Side-chain changes in an antibody Fv against a gamma-butyrobetaine hydroxylase-like domain

The site posed a mixed chemical problem: nonpolar side chains that gain from burial lay among acidic groups and backbone amides that need polar partners once water is displaced. The target was the gamma-butyrobetaine hydroxylase-like N-terminal domain-containing protein from Verrucomicrobiota. Binding was never measured, and all structures and outcomes here were computed predictions.

Target sequence: MAVSLTQATVIGNELAVSFSDGEELYLPLPTLRRACPCAACQGEPDALGRVLRPVVELGAKAFDLVKIEPIGGYAIQIGWADGHSTGLFSFDYLRRLALIGG

Starting Fv: VH: EVQLVQSGAEVKKPGESLKISCKGSGYTFTKSKMGWVRQMPGKGLEWMGDIRVKFSYTTYSEKFKVQVTISADKSISTAYLQWSSLKASDTAMYYCARTTFSLRNGKIIEDYYWGQGTLVTVSS VL: DIVMTQTPLSLSVTPGQPASISCRSSQSLVSSFRAGGLHWYLQKPGQSPQLLIYKISDRASGVPDRFSGSGSGTDFTLKISRVEAEDVGVYYCSQDFRGVTTFGQGTKVEIK

In silico complex, binder last:
Amino acid sequence: MAVSLTQATVIGNELAVSFSDGEELYLPLPTLRRACPCAACQGEPDALGRVLRPVVELGAKAFDLVKIEPIGGYAIQIGWADGHSTGLFSFDYLRRLALIGG
Amino acid sequence: EVQLVQSGAEVKKPGESLKISCKGSGYTFTKSKMGWVRQMPGKGLEWMGDIRVKFSYTTYSEKFKVQVTISADKSISTAYLQWSSLKASDTAMYYCARTTFSLRNGKIIEDYYWGQGTLVTVSS
Amino acid sequence: DIVMTQTPLSLSVTPGQPASISCRSSQSLVSSFRAGGLHWYLQKPGQSPQLLIYKISDRASGVPDRFSGSGSGTDFTLKISRVEAEDVGVYYCSQDFRGVTTFGQGTKVEIK
């Protein structure tokens, strides 16, 4: 059976998620925001192959989650109060972030 | 049994540095958040900030964020609160407090344990 | 920061009588995807604070059922159905709804 998302809720400054196999993950919202997988947050290679990440000072709104949307049974889309919503967090990626820790 | 044991009382002079500690036992130190709370003599509780130990992520109250540093040493299950230059107005009781939570059967369960407090007296 | 305002700041109660403490937040603590972040603590004289109620209405382990919490939005209440001598101390509400914790001013409860 495919593993599915059973719960996603915010507790304080952490996203708590659970899956159909009983696994639970607890991830600080700032950790998620700084690990946003979209191209704007991760940067793109330049002509010399260097990846230049934007240096952006993130205000409090960048860490304020305002939207969670399940996508295609494999990911969630997170919207932030600063207007950023381009990050697609696959369930596998969330698990990797939880294993690595801060 | 969860225990939070804080370092002993301190008597300091203005301008001196100080680092007080809170040692946790009876739980997995890296699976929790450790907070620090100030209580000035005869006053209420003020949250200073906390550290999410696993991720080394600190959150500070705006009032305290430039005045103290919160840190942890995972190898000895200890959290710290540190001043670089004490003021007389830092005279207070300081508590550490541990919080965790879990999703069990669709129910959110939280627990909170507090240390015994560390009295810091700063006087000329 | 979310400001928490407690009323009353002091309460003198005859033993066996009910007591009620109000806590009001400057912003709503309710959201469709956030768990409630409103908690109540008791600090007995000379002691560290101890958790009474978490997540608005859930009693902490070992807390008698004469303590109950309720509320939503910006208005929250702690009730003690029959005050006993051991209930004296200062009661604090707190919120950690967005990860920054704030406390109310405290309500001192005394026995007449």

Binder residues carry H: or L: for the heavy or light chain, and target residues have no prefix. Numbering is sequential along each chain. Each trial modified the running best, initially the starting Fv, and changes were carried forward only where stated.

Trial 1. The L:F33V variant's predicted affinity was higher than that of the starting Fv. In CDR-L1, valine preserved the backbone hydrogen bonds to T9 and V10 and extended the phenylalanine's contact with L65 and V66 to K67 and I68. A compact, β-branched residue probably fitted better against these strands. Elsewhere, H:T59 gained a hydrogen bond to N13. This variant became the running best.

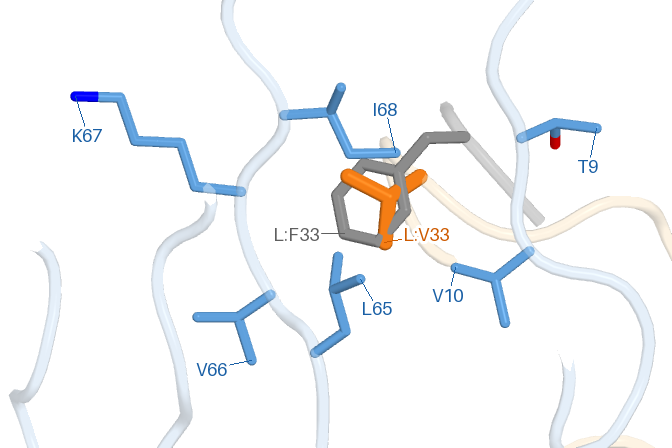
L:F33V beside T9, V10 and L65 to I68, with the old side chain gray, the new one orange and target residues blue. Dashes in these pictures mark polar contacts in a single prediction; some don't hold up in repeat predictions, and the text doesn't count them.

Trial 2. H:L103I + L:A35K was evaluated for binding, and the prediction was unfavorable. The CDR-H3 leucine had lain across A16, V17, S18 and E24; isoleucine met Q7 instead, and its backbone hydrogen bond moved from E24 to Y26. The CDR-L1 lysine kept the backbone bond to V10 and reached T9. Altered branching at H:103 was a plausible cause, though neither change was isolated.

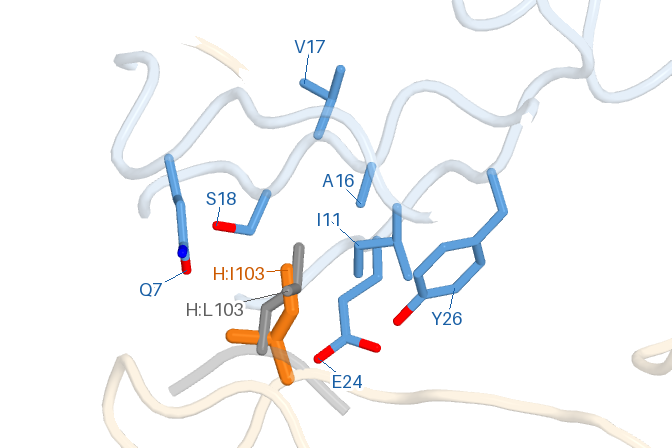
H:L103I with Q7, A16, V17, S18, E24 and Y26.

Trial 3. Against the running best, H:L103T + L:D96P was predicted to be far worse. Threonine traded leucine's nonpolar contacts for hydrogen bonds to S18 and E24, which may not have compensated for uncovering A16 and V17. Proline, like aspartate, only grazed G12, but could have strained CDR-L3.

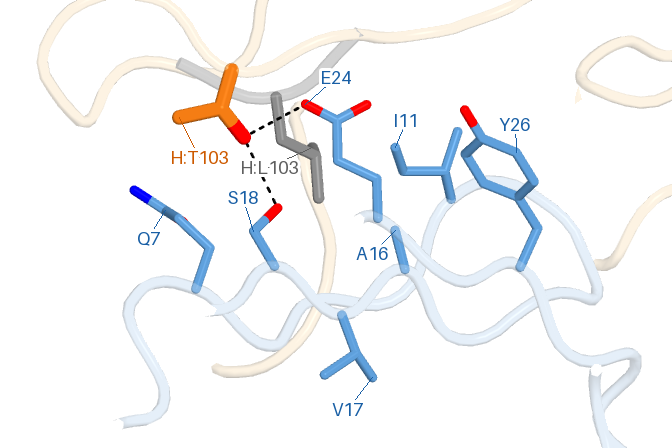
H:L103T with A16, V17, S18 and E24.

Trial 4. The modelled affinity of H:S102Y + H:G106L was about the same as that of the running best. Both CDR-H3 positions stayed peripheral despite their added bulk, the first near E24 and Y26, the second near Q7 and now T6.

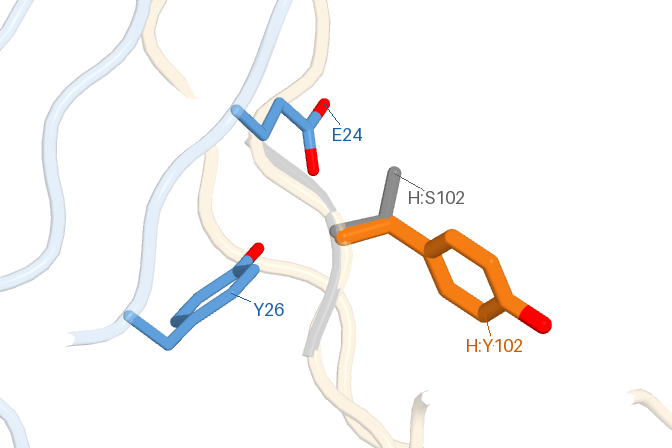
H:S102Y near E24 and Y26.

Trial 5. L:R34L was assessed alone, and its computed effect was unfavorable. Leucine still rested against V10, but lacked the arginine's salt bridge to D64 and hydrogen bond to the G12 backbone. This CDR-L1 position appeared to need the guanidinium group as well as a nonpolar stem.

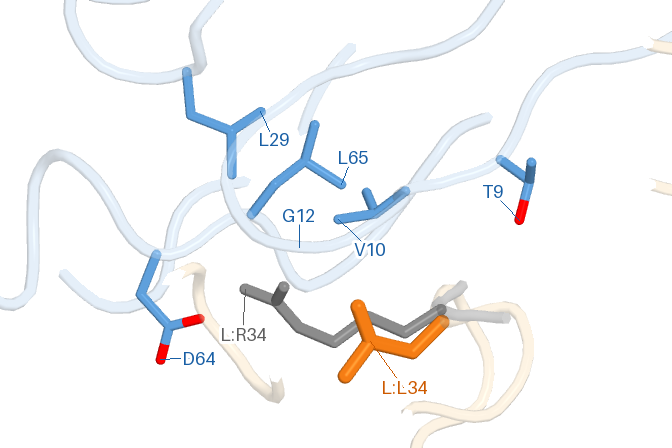
L:R34L with V10, G12 and D64.

Trial 6. Relative to the running best, H:K33T + H:I108E was modelled as worse. Threonine in CDR-H1 stayed marginal to E14, as lysine had been. Glutamate in CDR-H3 gave up isoleucine's contact with I11 and merely skirted Q7 and T9, while H:T59 lost its bond to N13. A carboxylate probably suited the nonpolar I11 poorly, although either change could have contributed.

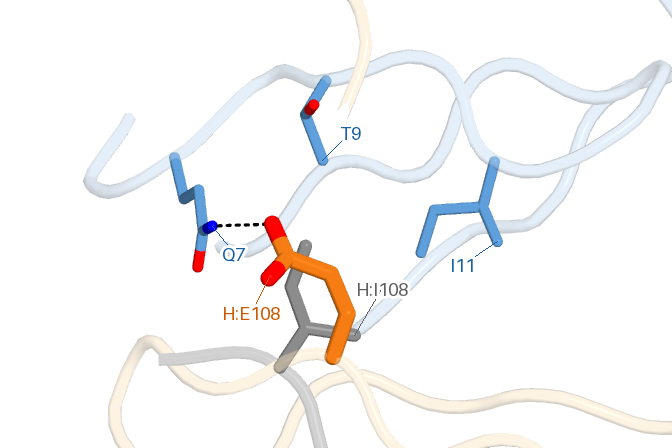
H:I108E with Q7, T9 and I11.

Trial 7. The H:I108L + L:R34M variant's expected affinity was lower than that of the running best. Leucine maintained contact with I11. Methionine lay against V10 and G12 but supplied neither the hydrogen bond to G12 nor the salt bridge to D64, a likely cost given trial 5.

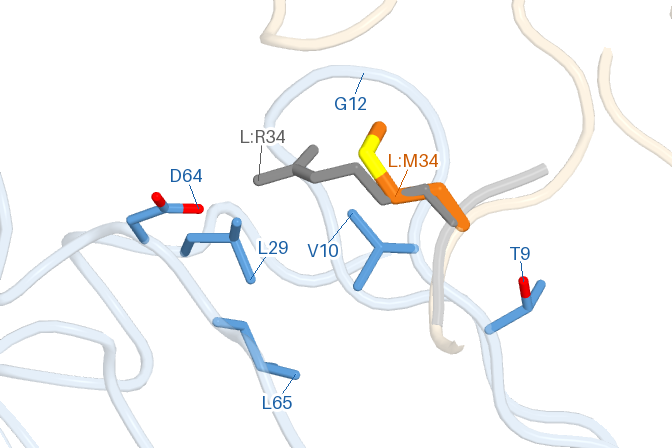
L:R34M with V10, G12 and D64.

Trial 8. For H:F55D + L:V33Y, the predicted effect on binding was unfavorable. The CDR-H2 phenylalanine had covered L27, P28, A98 and G101, whereas aspartate reached only G101. Tyrosine kept valine's backbone bonds but lost L65. Both the removal of nonpolar surface and the return of a ring to L:33 may have hurt, and a new salt bridge from H:K33 to E14 did not rescue the variant.

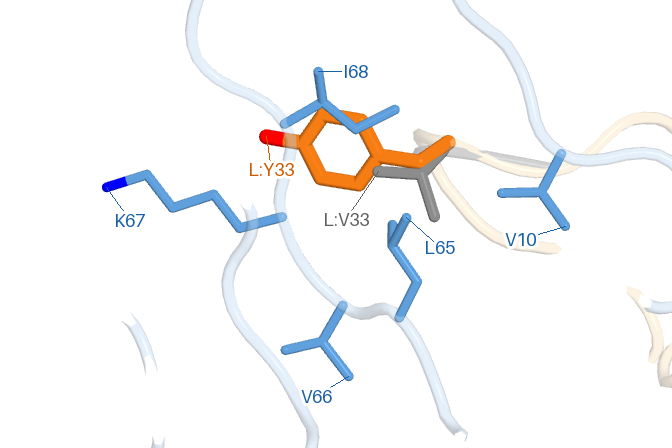
L:V33Y with V10 and L65 to I68.

Trial 9. Set against the running best, H:K54F + L:D96W was computed to be worse. Phenylalanine in CDR-H2 met A98, L99 and G101 but forfeited lysine's hydrogen bond to the A98 backbone. Tryptophan settled against I11 and G12, where aspartate had made little contact. The lost bond or crowding in CDR-L3 may have outweighed the added nonpolar contact.

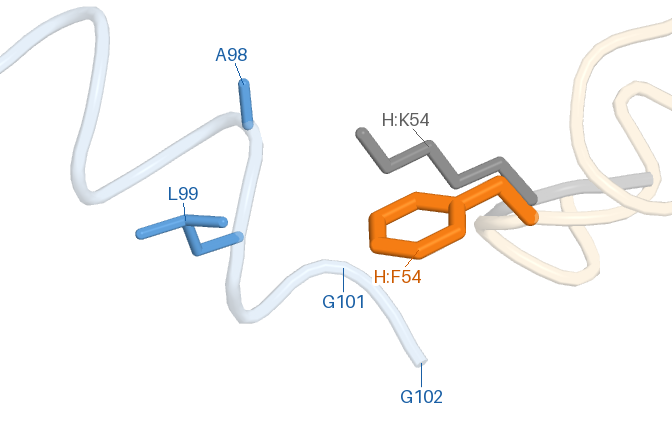
H:K54F with A98, L99, G101 and G102.

Trial 10. The predicted affinity of L:F97P fell below that of the running best. Both residues only brushed G12, and L:A35 gained a backbone hydrogen bond to T9, so the contacts did not explain the decline. Proline may have distorted CDR-L3.

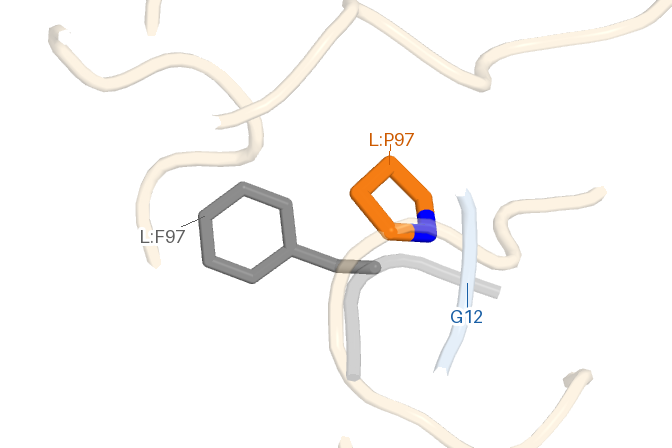
L:F97P near G12.

Trial 11. H:T59K + H:F101I was evaluated, and the prediction was neutral. Lysine in CDR-H2 lost threonine's hydrogen bond to N13. Isoleucine in CDR-H3 reproduced phenylalanine's contacts with I11 and Y26, including the backbone bond to Y26. Unless the changes offset each other, neither the N13 bond nor the ring seemed essential.

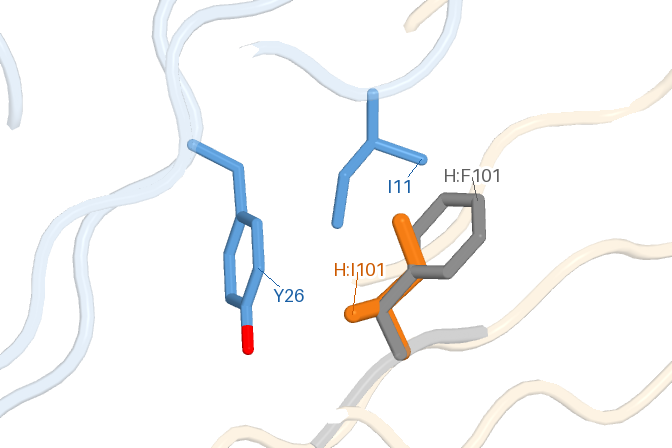
H:F101I with I11 and Y26.

Trial 12. Compared with the running best, H:F55Y + L:R34L was predicted to be far worse. Leucine again lost the bonds to G12 and D64, while tyrosine kept P28, A98 and G101 but lost L27. The decline exceeded that of L:R34L alone, suggesting that a hydroxyl was poorly accommodated on this nonpolar patch, at least in this combination.

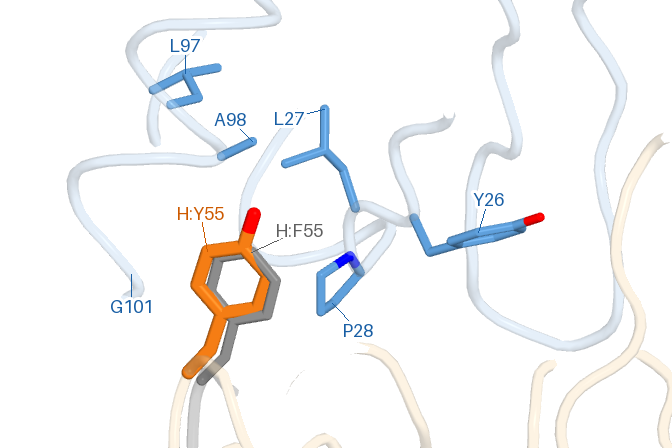
H:F55Y with L27, P28, A98 and G101.

Trial 13. The L:R98L variant's computed affinity roughly matched that of the running best. Leucine in CDR-L3 surrendered a salt bridge to D64 and scarcely reached G12 and N13. The bridge seemed dispensable, perhaps because L:R34 already paired with that carboxylate.

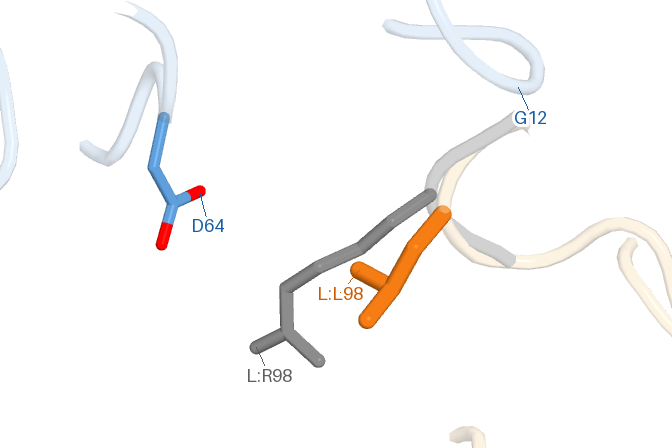
L:R98L with G12 and D64.

Trial 14. When L:S32T + L:G99A was assessed, the modelled effect was neutral. Threonine in CDR-L1 lost serine's faint contact with V66, and alanine in CDR-L3 met N13 more closely than glycine had. These adjustments at the rim apparently mattered little overall.

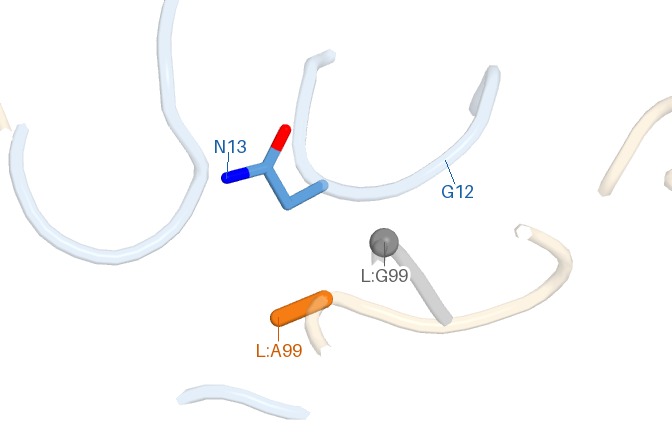
L:G99A with G12 and N13.

Trial 15. Against the running best, H:F101Y + L:F97L was predicted to be better. Tyrosine retained the contacts with I11 and Y26 and the backbone bond to Y26, while leucine stayed marginal to G12. Nearby, H:L103 gained contact with Q7. These small differences did not reveal which change helped. Both were carried forward.

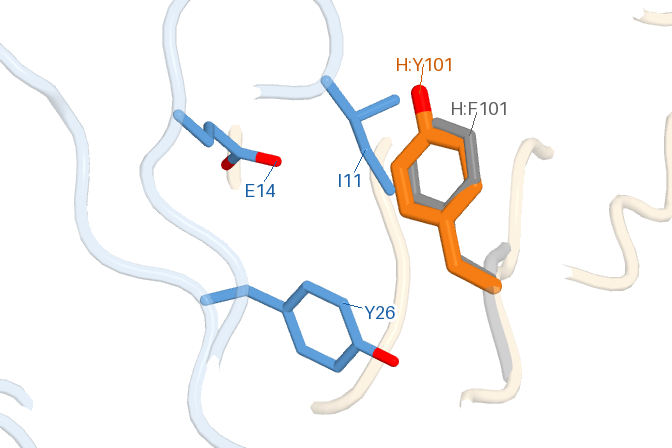
H:F101Y with I11, E14 and Y26.

Trial 16. The expected affinity of L:G36N + L:L97F was higher than that of the new running best. Neither glycine nor asparagine in CDR-L1 engaged the target consistently, and the restored phenylalanine only skimmed G12, as leucine had. The contacts offered no explanation, though an effect on loop conformation was possible. Both changes were kept.

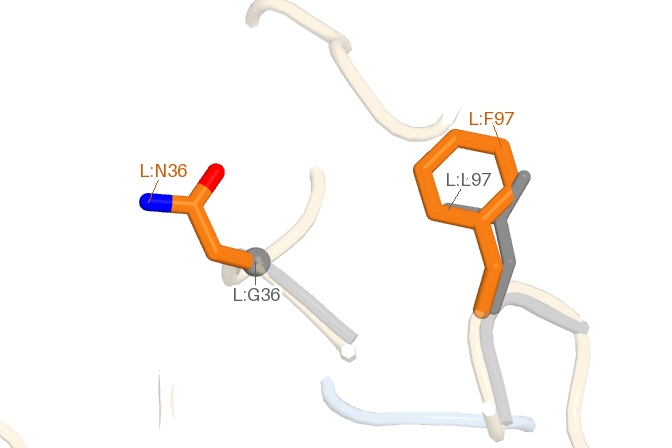
L:G36N + L:L97F, with no target residue close enough to be drawn.

Trial 17. H:K33V + H:R104K was evaluated, and the prediction was strongly unfavorable. H:K33 by now lay against E14, a contact that valine largely lost. In CDR-H3, lysine exchanged arginine's slight contact with Q7 for one with E24. Removing a positive charge beside E14 may have mattered, as may the accompanying withdrawal of H:F55 from A98 and H:L103 from Q7.

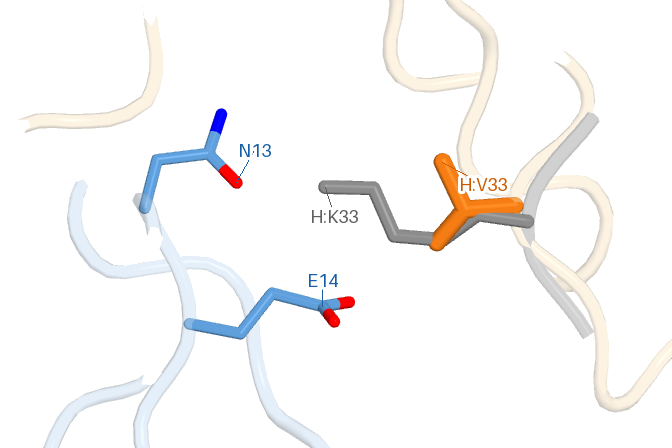
H:K33V with N13 and E14.

Trial 18. Relative to the running best, H:Y101I + H:L103R was modelled as far worse. Isoleucine still met I11 and Y26 but lost the backbone bond to Y26. Arginine formed a hydrogen bond to Q7 and a salt bridge to E24, yet abandoned leucine's contacts with A16, V17, S18 and Y26. Since isoleucine had been tolerated in trial 11, arginine was the likelier cause.

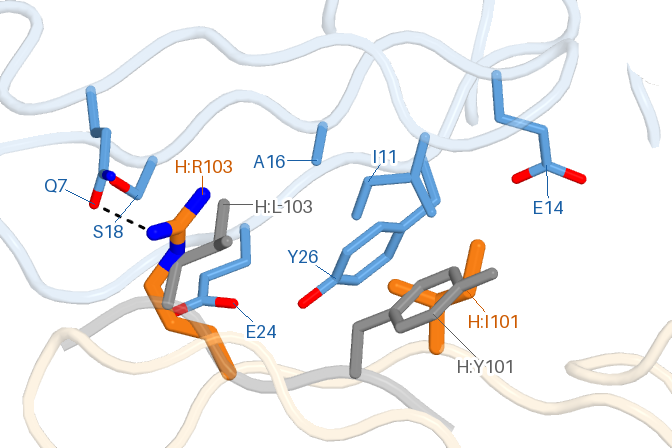
H:Y101I + H:L103R with Q7, I11, A16, S18, E24 and Y26.

The best design overall came from trial 16. It differed from the starting Fv by H:F101Y + L:F33V + L:G36N and was predicted to be far better.

Final Fv: VH: EVQLVQSGAEVKKPGESLKISCKGSGYTFTKSKMGWVRQMPGKGLEWMGDIRVKFSYTTYSEKFKVQVTISADKSISTAYLQWSSLKASDTAMYYCARTTYSLRNGKIIEDYYWGQGTLVTVSS VL: DIVMTQTPLSLSVTPGQPASISCRSSQSLVSSVRANGLHWYLQKPGQSPQLLIYKISDRASGVPDRFSGSGSGTDFTLKISRVEAEDVGVYYCSQDFRGVTTFGQGTKVEIK

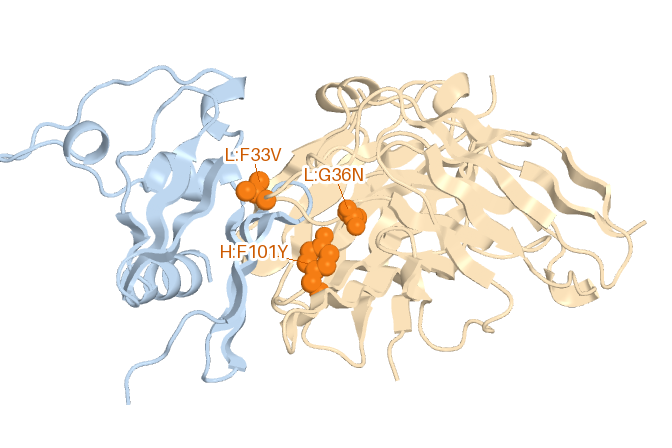
The final complex, with the target pale blue, the binder pale orange and side chains differing from the start as orange spheres.

In the light chain, the predictions favored a CDR-L1 whose backbone bonded to T9 and V10, with compact valine rather than an aromatic ring at L:33. They favored arginine at L:34, reaching both G12 and D64, whereas the salt bridge from L:R98 was optional. Asparagine at L:36 with phenylalanine at L:97 was preferred despite little target contact.

In the heavy chain, where all evidence came from paired changes, the predictions favored nonpolar cover: leucine at H:103 over A16 to S18, phenylalanine at H:55 over L27 and P28, tyrosine or another large hydrophobic residue at H:101, and isoleucine at H:108 against I11. The best design also kept H:K33 and the unvaried H:R52 beside E14, and H:K54 at the A98 backbone. The changes to avoid were polar or charged replacements at H:55, H:103 and H:108, nonpolar replacements at L:34, and proline at L:96 or L:97.